Student: The binder, a nanobody, covers a patch of strands and neighboring loops on a bacterial carboxypeptidase regulatory-like domain-containing protein. Numbering runs sequentially along each chain.

Target: MRIFSLLVVLLLASFGCDSGPKLYDISGKVSFDGVPVAKGDITLRPEKTSTAPQGAMIKDGSFQMKANEGKYKVEIISTRLVPGKKGPMGEDAIEEFIPEKYNTKTTLSAEVKTTGKNELLFELTSKK

Starting binder: EVQLQESGGGLVQAGGSLRLSCAASGSIDGIIYTGWYRQAPGKQREVVAVIQRYGSTEYVDSVKGRFTISRDNAKNTVYLQMNSLKPEDTAVYYCNVKYYSGGLKNEWGKGTLVTVSS

The predicted pose of the binder on its target:
Amino acid sequence: MRIFSLLVVLLLASFGCDSGPKLYDISGKVSFDGVPVAKGDITLRPEKTSTAPQGAMIKDGSFQMKANEGKYKVEIISTRLVPGKKGPMGEDAIEEFIPEKYNTKTTLSAEVKTTGKNELLFELTSKK
Amino acid sequence: EVQLQESGGGLVQAGGSLRLSCAASGSIDGIIYTGWYRQAPGKQREVVAVIQRYGSTEYVDSVKGRFTISRDNAKNTVYLQMNSLKPEDTAVYYCNVKYYSGGLKNEWGKGTLVTVSS
């Protein structure tokens, strides 16, 4: 019984040096039709189902975040208030001006690597 | 589906404060933004403030500096802190979400009345 207790203490000491999966720094830029996206959200959705989506706010065309290594689908959203345009309930409209090919049907991908810089560039367009 | 429950409305004197809450449940992983709208008697529903999934916010000019939208992800709840209230802020306040579930969808709360007396 006492020998087992000593081995348990040694194993716990090993686990104390690794508090979880490593997060890597990511930075990037986002533009739409050549104009920096002033405000928006970027989501890195893991291709592996075992890890949670990671995301950050886009401010003045830039974002910074941390994420686990791996491959991601990238979703980008940005909205703006459109005075005078009305929704189904007669409300002032919020326009999601980033095309669905960059969010719900995203064609964007990224890979977060353990070495080198994770610097991403997304030059989005309204073109088909 | 997403379900919404607003709370926090009431009667307050001009210059006072209220905090509205919008609790979301159901298929919440697809939510892309949550917003507060308001409708005064005889007027169309207008946007007040929105918050996107990771924190980007927008406000209508008439509430900037007085109202703050925020989120508590642990409770799946979005708040509207309303300070320096004016009689013009009197309205039914509605929570709205836009979310993906086989397409882009909207869900509206039932509304909570805010009355600001002079």

Tutor: The binder's CDR2 loop hydrogen-bonds along the target strand at Lys39 to Asp41, while its Val47 and Val50 cover the target's hydrophobic Leu81 and Ile94. Structures and outcomes alike are computational, so each verdict rests on prediction rather than measurement.

Student: What does I32Y/Q52N do? Binder Ile32 grazes target Ile77 and Glu96, and binder Gln52 hydrogen-bonds to target Thr79.

Tutor: It is predicted to be deleterious, so the start remains the working design. No reliable pose emerges. The shorter asparagine may miss Thr79, or tyrosine may crowd its neighbors.

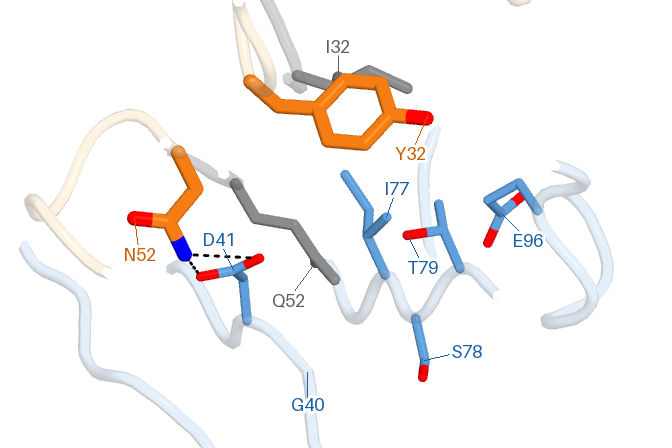
I32Y/Q52N, old side chains gray and new orange, with target residues including Ile77, Thr79 and Glu96 in blue. These views use one predicted model apiece and draw its polar contacts as dashes; some don't hold up in repeat predictions, and the text doesn't count them.

Student: And G55P/T57V? Binder Gly55 brushes target Asp41 and Met57, while binder Thr57 makes a backbone hydrogen bond to target Lys39.

Tutor: Computed binding goes down, and the binder's placement is uncertain. Proline may restrict the CDR2 backbone, though either swap could be responsible.

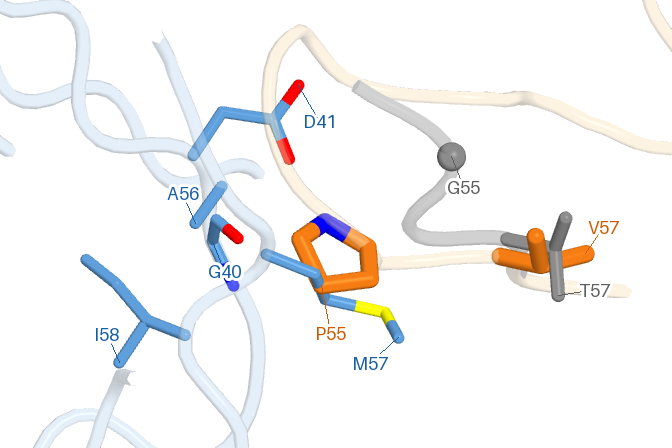
G55P/T57V laid onto the earlier pose, near target Asp41 and Met57.

Student: What about V50T/G55S, changing that glycine and the binder valine resting against target Ile94?

Tutor: This mutant underperforms in silico, with no dependable pose. A hydroxyl beside Ile94 or reduced loop flexibility could explain it.

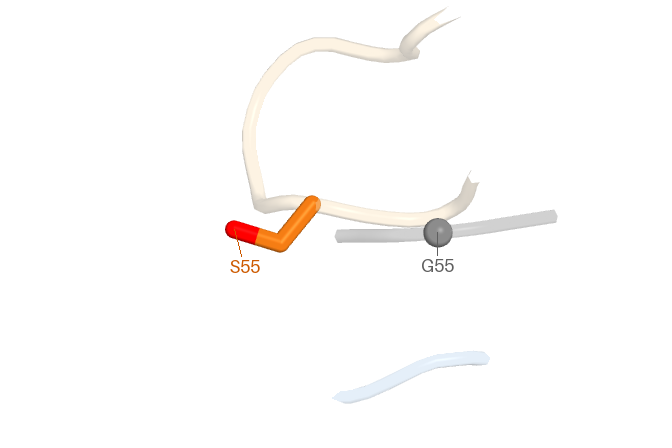
G55S, with no target residue close enough to draw.

Student: How does Y54F fare? Binder Tyr54 lies against target Asp41, Thr43 and Gly55, its backbone hydrogen-bonded to Asp41.

Tutor: It is predicted to bind more tightly and becomes the working design. Phenylalanine keeps those contacts and adds target Gln54 and Ala56, although binder Arg53 loses its salt bridge to target Glu75. Without the hydroxyl, the ring probably settles better against the strands.

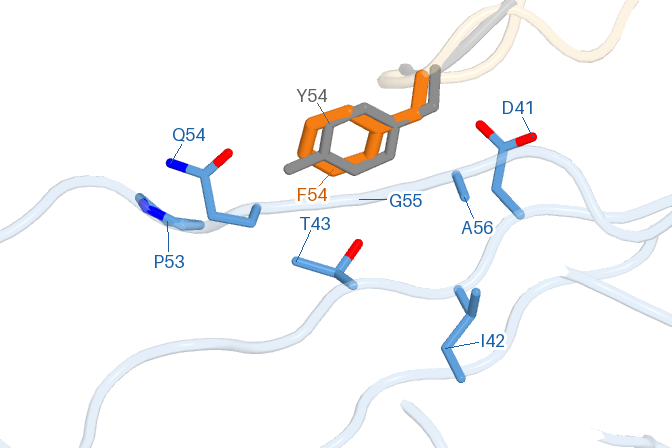
Y54F among target Asp41, Thr43, Gln54, Gly55 and Ala56.

Student: And G55A/Y59F? Besides the binder's glycine, this changes its Tyr59, which skims target Leu81.

Tutor: Computed binding drops sharply, leaving no trustworthy pose. The loop may need a backbone shape that favors glycine, but neither swap is isolated.

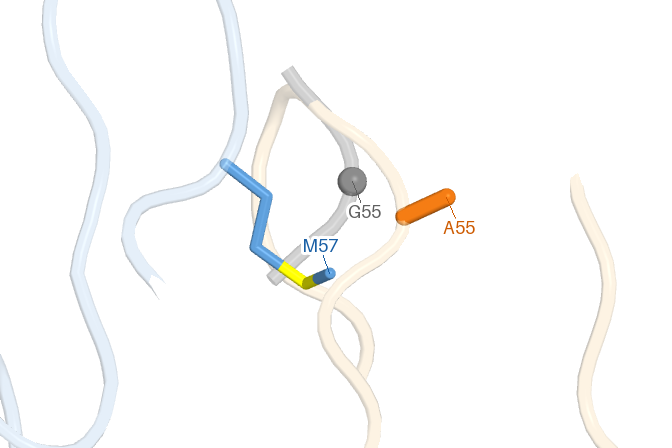
G55A beside target Met57.

Student: What about F54Y/E58K? It restores the hydroxyl on the ring facing the target strands and replaces binder Glu58, which touches target Leu81.

Tutor: It is predicted to be strongly deleterious, and the pose is unresolved. It undoes a favorable swap, and the new lysine may also repel target Lys39, Glu58's salt-bridge partner in the starting design.

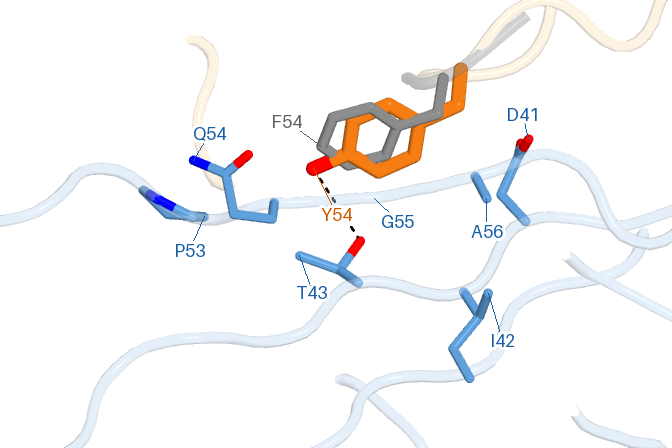
F54Y with target Asp41, Thr43 and Ala56.

Student: What does V50T do alone, at the contact with target Ile94?

Tutor: It is predicted to destabilize the complex, with no clear placement. Threonine matches valine's shape but is more polar, which may cost something in this version of the interface.

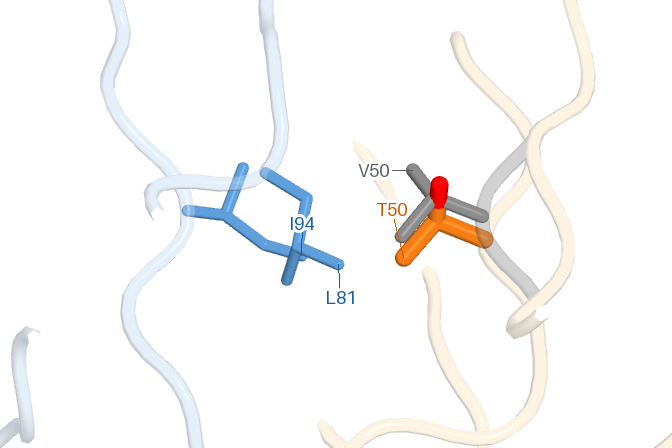
V50T near target Leu81 and Ile94.

Student: And E58N/L104P? Binder Glu58 leans on target Leu81, while Leu104, in the binder's CDR3, has no consistent target contact.

Tutor: Computed binding goes up, and both swaps enter the working design. Asn58 still touches Leu81, and Pro104 finds no steady partner. Binder Tyr37 and Gln52 gain hydrogen bonds to the target backbone at Asp92 and Thr79, respectively. Binder Phe54 trades target Thr43 for Met57, and binder Ser56 loses some contacts. A smaller, neutral residue at 58 may seat CDR2 better, though proline could contribute indirectly.

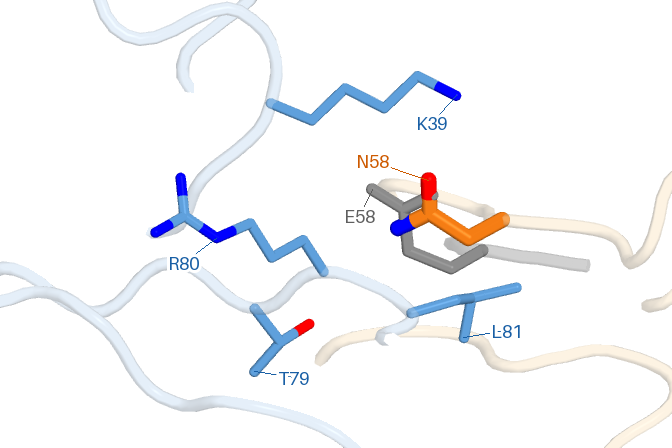
E58N with target Lys39, Thr79, Arg80 and Leu81.

Student: How about I32V/F54L? Binder Ile32 now meets target Ile77 and Glu96, and binder Phe54 covers target Asp41, Gly55, Ala56 and Met57.

Tutor: This mutant is predicted to bind far more weakly. Val32 loses Ile77, and Leu54 loses Ala56 and Met57. Both smaller side chains seem to leave surface uncovered, and new contacts by binder Val47 and Gln52 do not compensate.

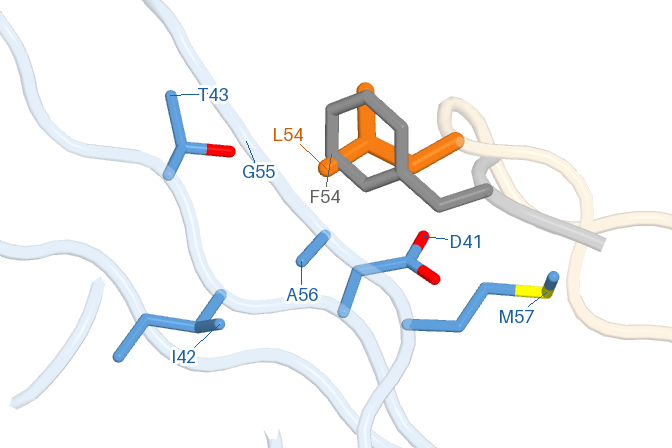
F54L with target Asp41, Gly55, Ala56 and Met57.

Student: And R53W? Binder Arg53 makes a backbone hydrogen bond to target Asp41 and sits near target Arg45, another positive charge.

Tutor: It is predicted to be neutral, so the working design keeps arginine. The backbone bond survives, and binder Gln52 gains contacts, but binder Phe54 loses target Met57. Such losses may offset any relief from repulsion.

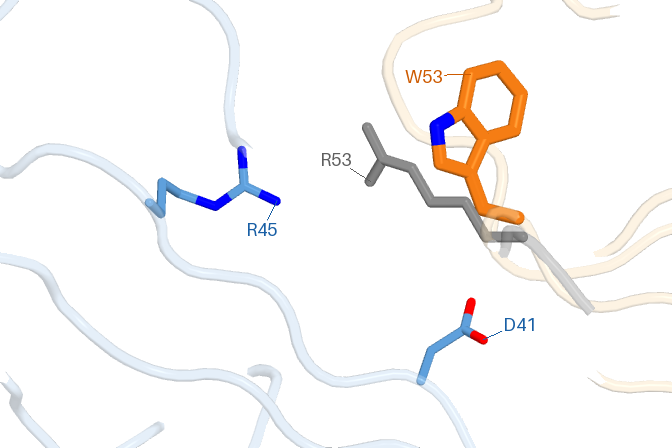
R53W near target Asp41 and Arg45.

Student: What about S56G? Binder Ser56 touches target Lys39 and hydrogen-bonds to the backbone of target Gly40.

Tutor: Computed binding is about unchanged, and serine stays. Glycine only brushes target Met57, suggesting that the serine's contacts add little overall.

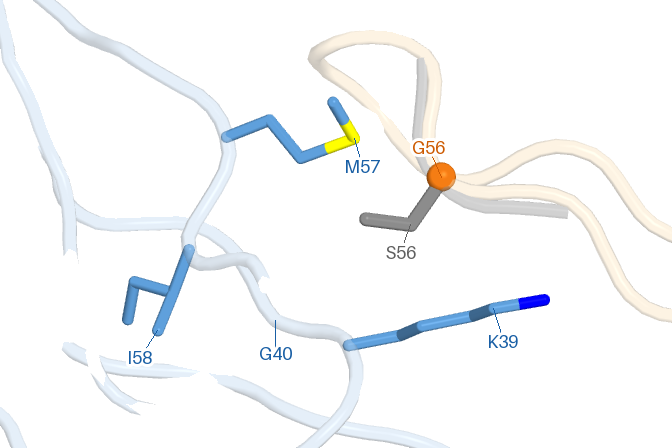
S56G with target Lys39, Gly40 and Met57.

Student: And K98G? Lys98, in the binder's CDR3, forms a salt bridge with target Glu96.

Tutor: It is predicted to destabilize the complex greatly, and no credible pose remains. Glycine cannot pair with Glu96 and may also loosen the base of the loop.

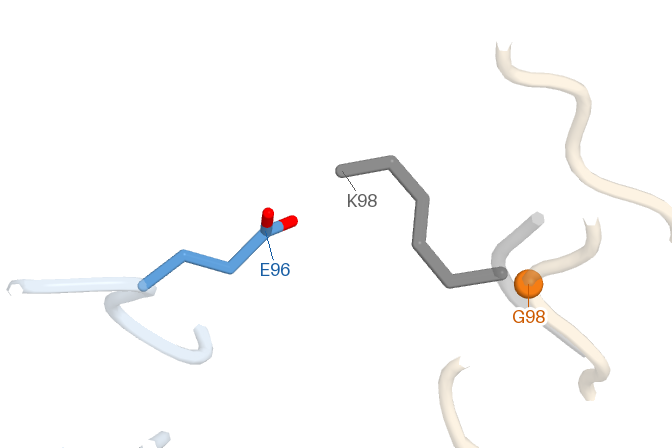
K98G laid onto the earlier pose, beside target Glu96.

Student: What happens with R53D, reversing the charge of the binder arginine near target Arg45?

Tutor: It underperforms in silico. Aspartate keeps the backbone bond to target Asp41, and the shifts elsewhere resemble those with tryptophan. The contacts do not explain the difference, but charge pairing alone appears a poor guide here.

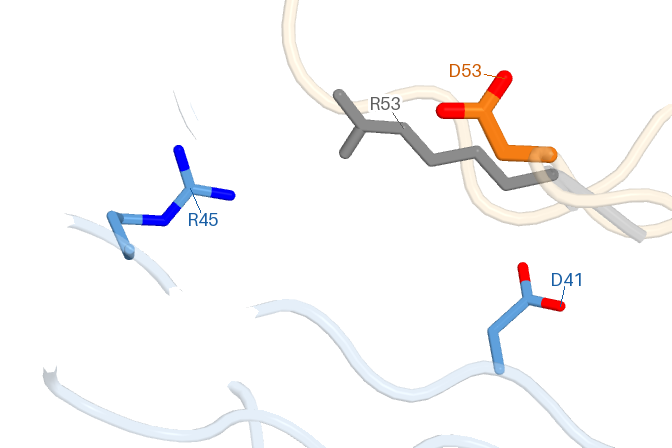
R53D near target Asp41 and Arg45.

Student: And V50T/R53W, changing both the binder valine on target Ile94 and the binder arginine near target Arg45?

Tutor: The pair is predicted to be beneficial and joins the working design. Thr50 keeps the Ile94 contact, and Trp53 the backbone bond to target Asp41. In the binder's framework, Tyr37 and Arg45 give up hydrogen bonds to target Asp92 and meet target Gly90 and Met89. Neither swap helps alone, so they may cooperate through a small repositioning. However, the lone V50T mutant lacks E58N/L104P, so that background could matter too.

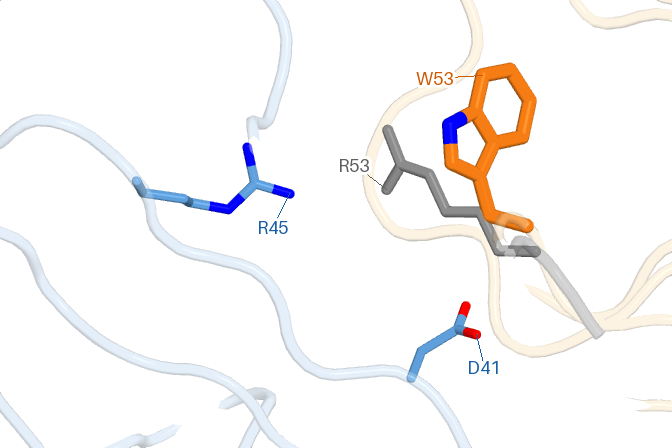
R53W with target Asp41 and Arg45.

Student: What about G30L/T57V? Gly30, in the binder's CDR1, grazes target Arg45, and binder Thr57 has its backbone bond to target Lys39.

Tutor: Computed binding falls steeply, with no reliable pose. Leucine may crowd or distort CDR1. Valine could still make a backbone bond, but both mutants containing T57V underperform, so it remains suspect.

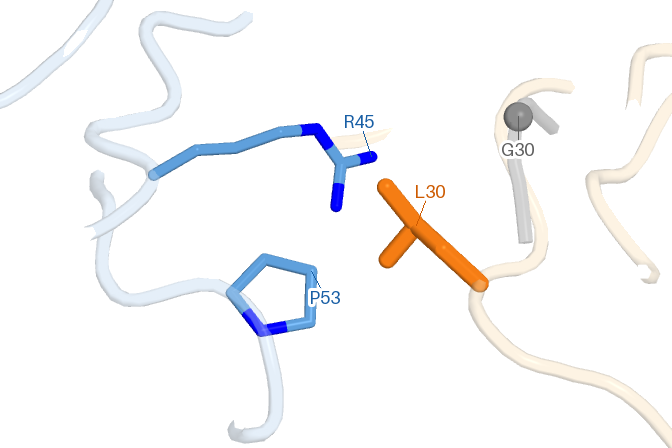
G30L laid onto the earlier pose, near target Arg45 and Pro53.

Student: Which design comes out best overall?

Tutor: The one carrying V50T/R53W/Y54F/E58N/L104P. It has a confidently modelled interface and is predicted to bind far more tightly than the start.

Final binder: EVQLQESGGGLVQAGGSLRLSCAASGSIDGIIYTGWYRQAPGKQREVVATIQWFGSTNYVDSVKGRFTISRDNAKNTVYLQMNSLKPEDTAVYYCNVKYYSGGPKNEWGKGTLVTVSS

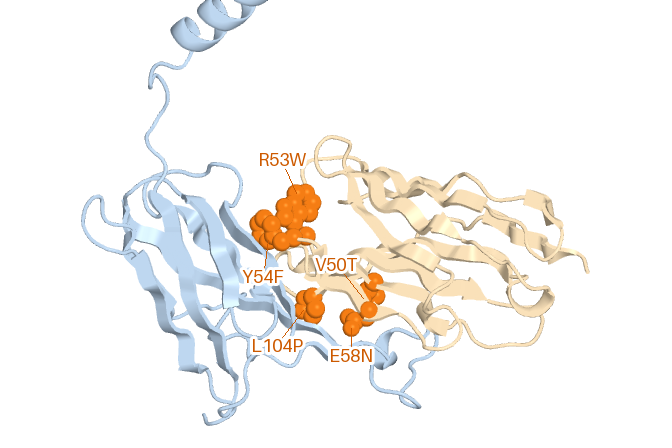
The final complex, target pale blue and binder pale orange, with side chains that differ from the start as orange spheres.

Student: So what does this target want from a binder?

Tutor: The predictions favor a CDR2 backbone hydrogen-bonded to target Lys39 and Asp41, with phenylalanine at binder position 54 spreading over target Gly55 to Met57. They favor neutral amides at binder Gln52 and Asn58, both hydrogen-bonded to target Thr79 in the final model, and lysine at binder position 98 opposite target Glu96. Target Leu81 and Ile94 stay covered, by binder Tyr33, Val47 and Thr50, though that threonine is favored only alongside Trp53 in the later background. Binder position 56 tolerates glycine.

On the binder, the predictions argue against removing Lys98, putting aspartate at 53, or shrinking Ile32 and Phe54 together. Replacing its Gly30, Gly55 or Thr57, or putting lysine at 58, also looks risky, though that evidence comes only from paired swaps.